# Designing a minibinder against a RelE/ParE family toxin

The target is a type II toxin-antitoxin system RelE/ParE family toxin from Bacillales.

Target sequence: MVKIKWSLPAVKDLEEKCTYIAQDSNEYARMFAQRIIETIESVAVFPLSGRVAPEMKNETIGEKIYSNYRIIYQINNENIEIVRIIHNARELSKLDQ

Starting minibinder: NKEKELLLIYLDILIYIKKTEPKDEEEKKEKKKDREKIRKVFVEALNNPEKYEEKKKILKDILEKYIKKLKQ

All structures and binding outcomes here are computed predictions, and none has been measured.

## The binder's N-terminus and salt bridges

Problem: The binder's Asn1 hydrogen-bonds to target Glu41, and its Glu3, in helix 1, lies near that same carboxylate. Is N1S/E3A likely to harm binding?

Solution: No, it likely helps, and this variant becomes the best design so far. Ser1 keeps the hydrogen bond, while Ala3 only grazes target Ile37 and Glu41. Relief of charge repulsion is a plausible reason, though the two mutations are not tested separately.

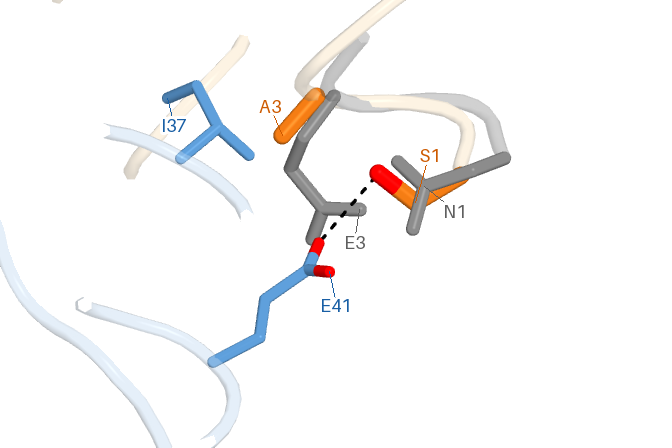
N1S/E3A beside target Ile37 and Glu41, with old side chains gray, new ones orange and target residues blue. Here and below, any dashes link polar atoms that lie close in one sampled model; a bond that most other predictions lack is treated as absent in the text.

Problem: Binder Asp12 forms a salt bridge with target Arg30. Binder Arg39, in helix 2, forms another with target Glu15 and rests against Leu8 and Lys12. What does D12N/R39I do to predicted affinity?

Solution: It reduces it. Asn12 finds no steady partner, and Ile39 packs against target Leu8, Val11 and Lys12 but cannot pair with a charge. The added nonpolar contact apparently does not repay the loss of both salt bridges.

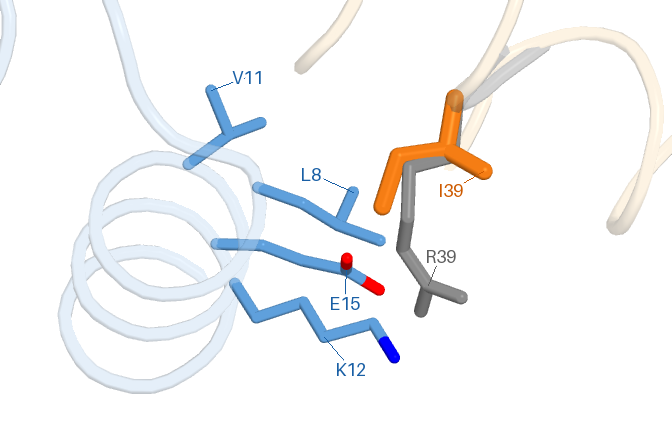
R39I with target Leu8, Val11, Lys12 and Glu15.

## The middle of helix 1 and its surroundings

Problem: Binder Leu11 nestles against target Cys18, Ala29 and Arg30. Briefly: L11A and binding?

Solution: The model says it impairs binding. Ala11 just brushes target Ala33, and binder Lys4, Leu8 and Leu14 each lose a contact, although others appear elsewhere. A methyl group is probably too small to fill this space and steady the helix.

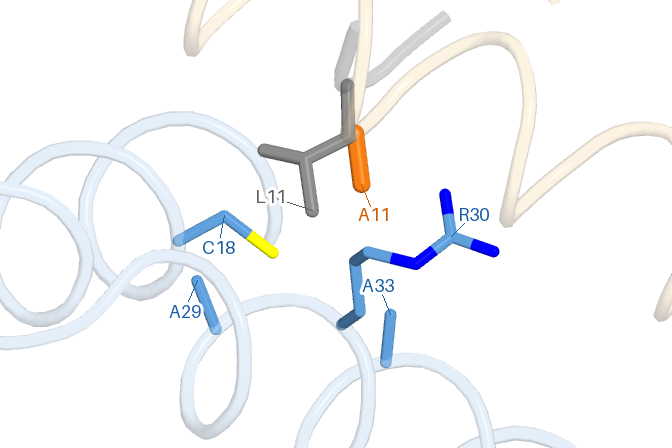
L11A with target Cys18, Ala29, Arg30 and Ala33.

Problem: Take the same Leu11, along with binder Ser1, which bonds to target Glu41, and Thr20, a loop residue with no steady target contact. Would S1N/L11A/T20V outcompete the best design so far?

Solution: No, it is predicted to lose by a wide margin. Asn1 keeps the hydrogen bond, Val20 stays off the target, and Ala11 scarcely reaches target Arg30 and Ala33. Losing the leucine probably contributes, but the contacts do not clearly explain why this is worse than L11A alone.

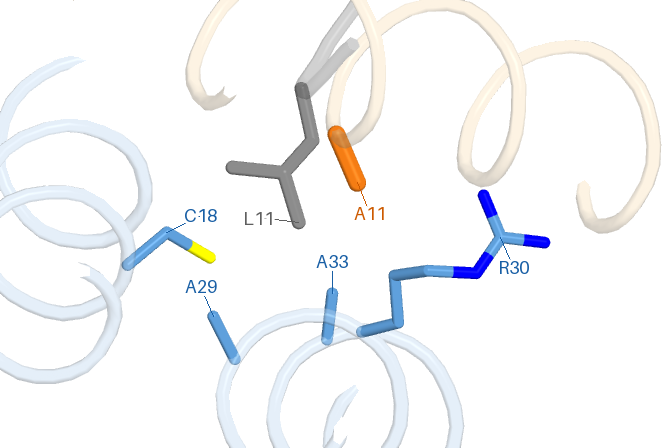
L11A with target Cys18, Ala29, Arg30 and Ala33.

Problem: Binder Ala3 sits near target Glu41. Binder Lys4 lies along target Gln34, Ile37 and Glu38, pairing with the last, and Leu11 fills its site by target Cys18. Can A3D/K4F/L11M be regarded as beneficial?

Solution: No, it is predicted to be detrimental. Asp3 puts a negative charge back beside Glu41, and Phe4 packs on Gln34 and Ile37 without a salt bridge. Met11 keeps the leucine's contacts and adds target Ala33. The charge changes are natural suspects, but no mutation is isolated.

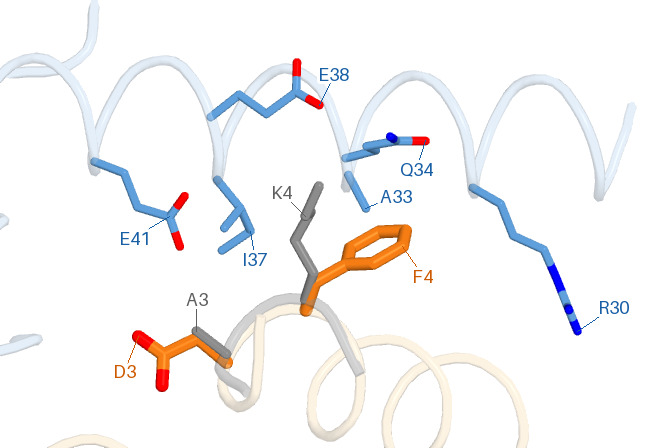
K4F and A3D with target Arg30, Ala33, Gln34, Ile37, Glu38 and Glu41.

## The strand edge and the flanks of helix 1

Problem: Binder Leu14 touches target Glu15 and Thr19. In helix 2, binder Asn47 rests on the target's strand at Lys5 and Trp6 and hydrogen-bonds to the Trp6 backbone. Is L14Y/N47E likely to harm binding?

Solution: Yes, likely severely. No reliable bound arrangement emerges, so there are no new contacts to inspect. Tyrosine may be too bulky, or glutamate may suit the strand edge poorly, since its carboxylate cannot donate a hydrogen bond.

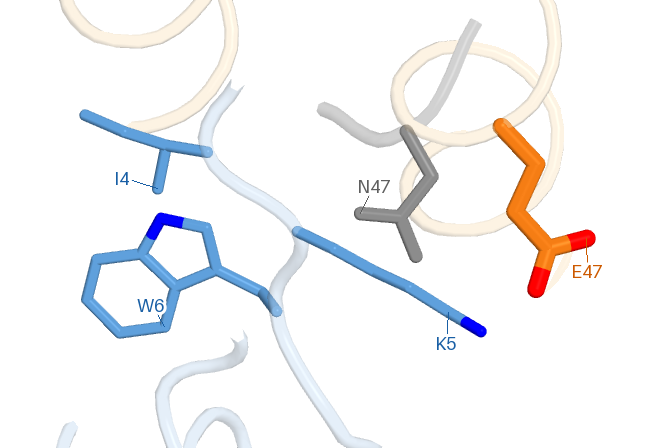
N47E with target Ile4, Lys5 and Trp6.

Problem: Binder Ser1 bonds to target Glu41, Lys4 pairs with target Glu38, and Leu7 lies against target Leu14, Ala33 and Ile37. What does S1F/K4I/L7Q do to predicted affinity?

Solution: It reduces it greatly. All three new side chains touch the same target residues as before, but the hydrogen bond and salt bridge are gone, and Gln7 places a polar amide against nonpolar groups. These costs may add up: touching a surface is not the same as matching its chemistry.

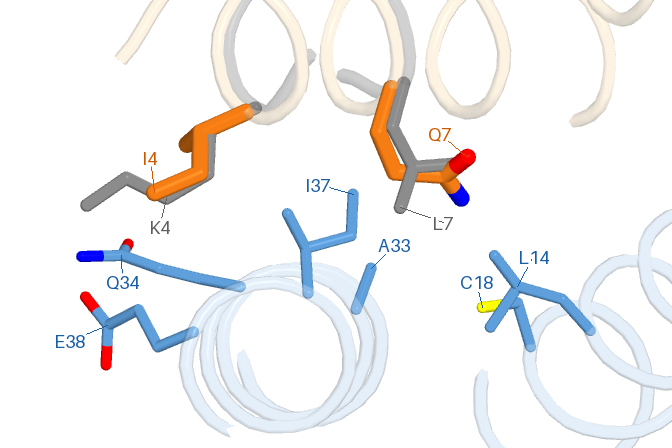
K4I and L7Q with target Leu14, Cys18, Ala33, Gln34, Ile37 and Glu38.

Problem: Besides Lys4 and its salt bridge, consider binder Tyr10, which packs against and hydrogen-bonds to target Glu15, and Ala45, which has no steady target contact. Briefly: K4I/Y10F/A45G and binding?

Solution: Little effect is predicted, and the best design so far stays. Ile4 packs on target Gln34 and Ile37, Phe10 still rests on Glu15, and Gly45 stays clear. Both lost polar interactions seem dispensable here, unless the mutations offset each other.

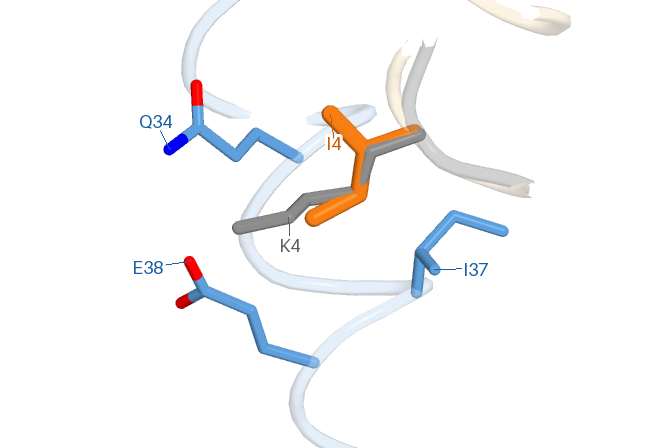
K4I with target Gln34, Ile37 and Glu38.

## Polar contacts at target Arg30 and Trp6

Problem: Return to binder Asp12 and its salt bridge with target Arg30. Would D12N alone outcompete the best design so far?

Solution: No, it would plausibly lose. Asn12 hydrogen-bonds to Arg30, but neighbouring binder Leu11 slips off target Ala29 and Arg30. In this setting, the charged pair probably holds that region better than a neutral amide does.

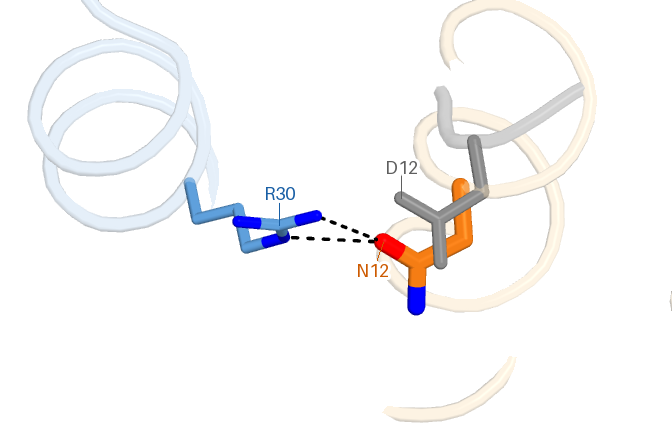
D12N with target Arg30.

Problem: Binder Asn47 touches target Lys5 and Trp6 and bonds to the Trp6 backbone. Can N47W be regarded as beneficial?

Solution: No, it is expected to be detrimental. Trp47 keeps a backbone hydrogen bond and the packing on Trp6, but loses Lys5. The compact amide seems to fit this edge better than a large ring.

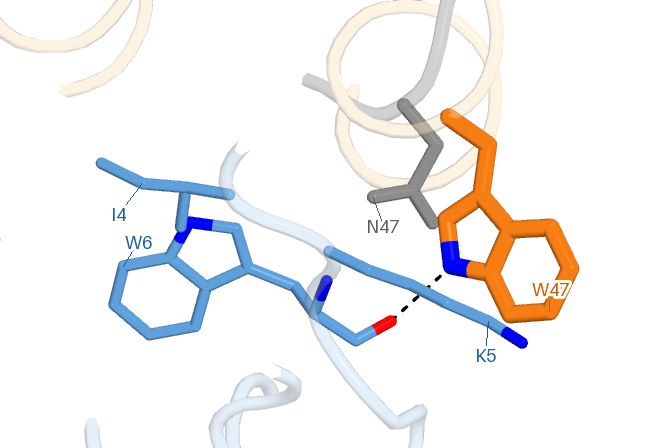
N47W with target Ile4, Lys5 and Trp6.

Problem: Binder Leu7 covers the nonpolar patch by target Ile37, Asp12 pairs with target Arg30, and Asn47 bonds to the target's strand. Is L7Q/D12N/N47L likely to harm binding?

Solution: Yes, likely a great deal, and the model cannot place the binder with confidence. Glutamine brings polarity to a greasy site, asparagine lacks the charge, and leucine's side chain cannot hydrogen-bond. Disturbing three separate sites may simply be too much.

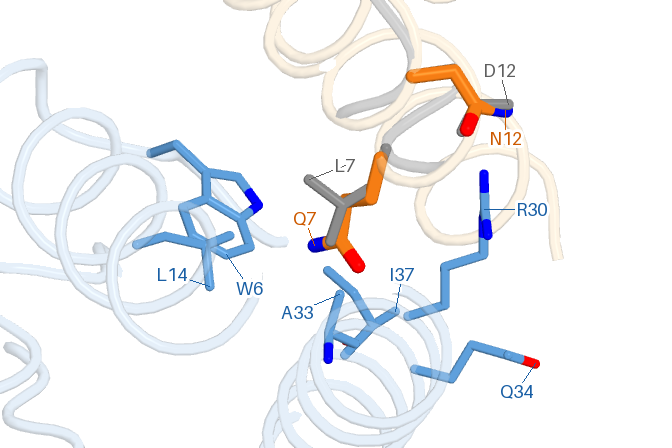
L7Q and D12N, overlaid on the earlier design's pose, with target Trp6, Leu14, Arg30, Ala33, Gln34 and Ile37.

## Packing along both helices

Problem: Binder Leu8 lies on target Arg30 and Gln34, Leu11 sits against target Cys18, Ala29 and Arg30, and Lys18 grazes target Gln23. What does L8F/L11R/K18R do to predicted affinity?

Solution: It reduces it sharply, leaving no trustworthy model of the complex. Arg11 would bring a positive charge into a largely nonpolar site beside target Arg30. That is a plausible cause, though the bulk of Phe8 could also matter.

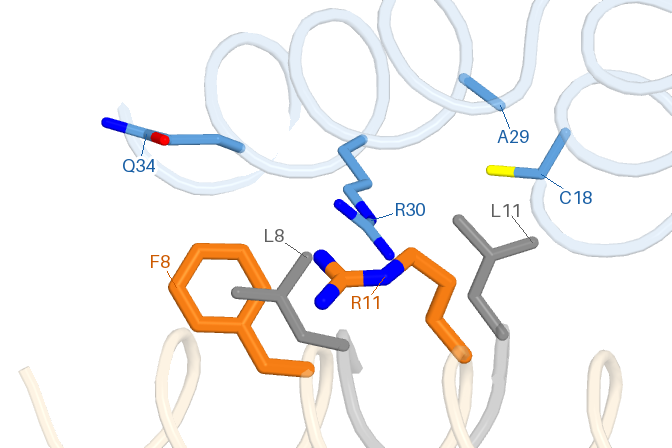
L11R and L8F with target Cys18, Ala29, Arg30 and Gln34.

Problem: Consider again binder Lys4 by target Glu38, Leu11 by target Cys18, and Lys18 at the fringe by target Gln23. Briefly: K4I/L11A/K18A and binding?

Solution: It is predicted to impair binding. Ile4 keeps the lysine's packing without its salt bridge, and neither alanine holds a steady contact. The result resembles L11A alone, so the missing leucine may be explanation enough.

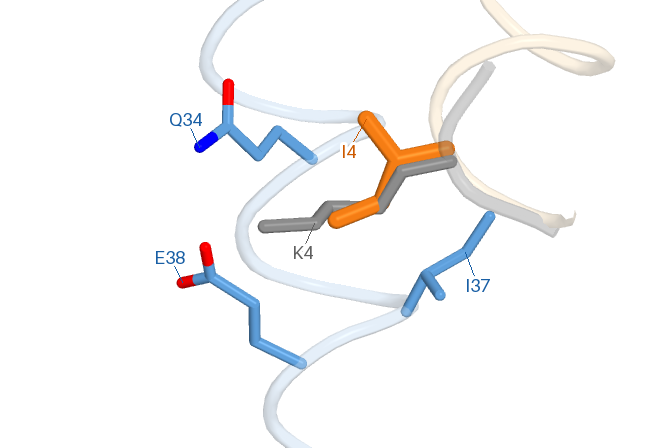
K4I with target Gln34, Ile37 and Glu38.

Problem: Binder Phe42, in helix 2, packs against target Val11. Would F42L outcompete the best design so far?

Solution: Plausibly not; they look evenly matched, and the phenylalanine stays. Leu42 hardly reaches Val11, which suggests that this contact contributes little.

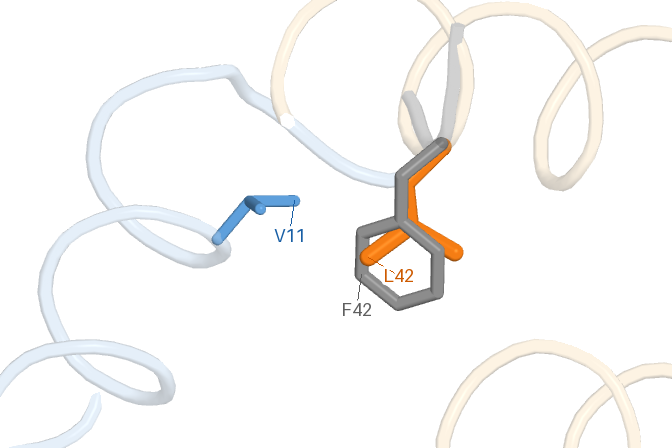
F42L with target Val11.

Problem: Binder Leu7 contacts target Leu14, Ala33 and Ile37. Can L7A be regarded as beneficial?

Solution: Yes, it is predicted to be beneficial, and this variant becomes the best design so far. Ala7 only skims Ile37, but binder Phe42 now reaches target Leu14. The leucine may have crowded the interface. Unlike the glutamine tried earlier, alanine makes room while staying nonpolar.

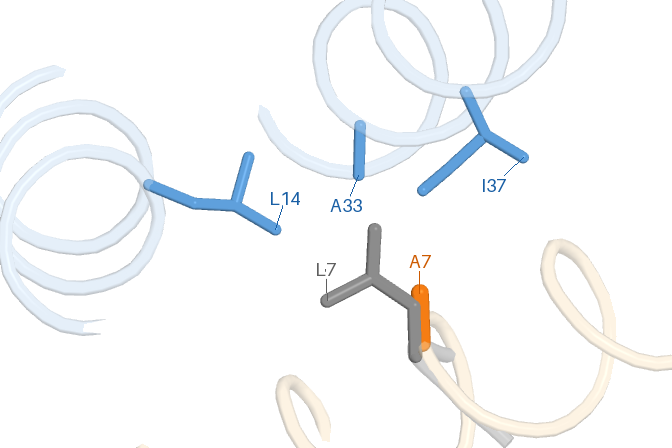
L7A with target Leu14, Ala33 and Ile37.

Problem: In this updated design, binder Tyr10 hydrogen-bonds to target Glu15, Asp12 pairs with target Arg30, and Val43 touches target Val11. Is Y10F/D12N/V43L likely to harm binding?

Solution: No, it likely helps, and all three mutations are kept. Phe10 packs on Glu15, Asn12 hydrogen-bonds to Arg30, and Leu43 spans target Trp6, Leu8 and Val11. D12N alone was unfavourable earlier, and Y10F appeared in a neutral variant, so the longer reach of Leu43 is an appealing explanation. It is not isolated, however, and Ala7 has changed the setting.

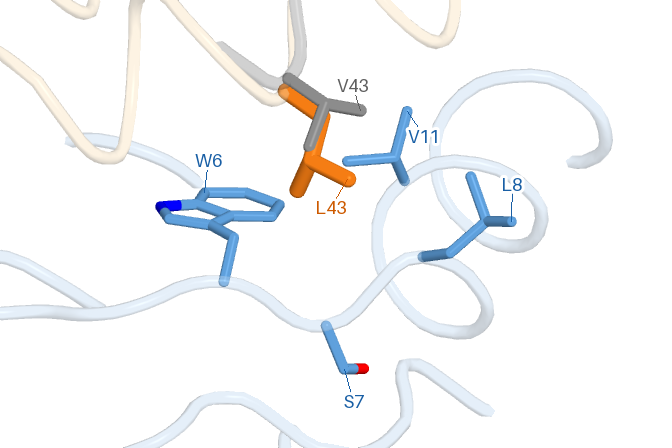
V43L with target Trp6, Ser7, Leu8 and Val11.

## What the target favors

The best design overall carries N1S/E3A/L7A/Y10F/D12N/V43L. Its interface is confidently modelled, and it is predicted to bind far better than the starting design.

Final sequence: SKAKELALIFLNILIYIKKTEPKDEEEKKEKKKDREKIRKVFLEALNNPEKYEEKKKILKDILEKYIKKLKQ

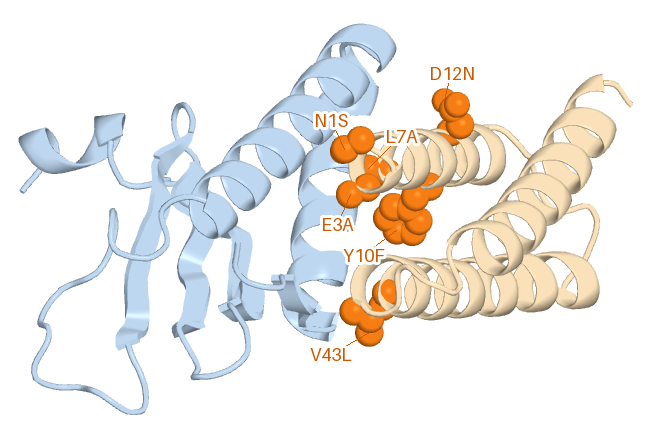
The final complex, with the target pale blue, the binder pale orange and side chains that differ from the start as orange spheres.

On binder helix 1, the predictions favor a substantial nonpolar side chain at position 11, where leucine lies against target Ala29 and Arg30, and a small one at position 7, facing target Ile37. Near target Glu41, they favor a hydrogen-bonding residue at position 1 and an uncharged one at position 3. Position 12 offers a polar partner to target Arg30: aspartate wins the direct comparison, though asparagine serves in the final combination.

On helix 2, the favored design has leucine at position 43 across target Trp6, Leu8 and Val11, and a compact asparagine at position 47 bonded to the Trp6 backbone. It also keeps Arg39 paired with target Glu15, although that residue is never tested alone. Binder positions 4, 10 and 42 look more forgiving.

The predictions argue against alanine at binder position 11 and tryptophan at 47. With less certainty, because these mutations come only in combinations, they also warn against an acid at 3, glutamine at 7, arginine at 11, and glutamate or leucine at 47.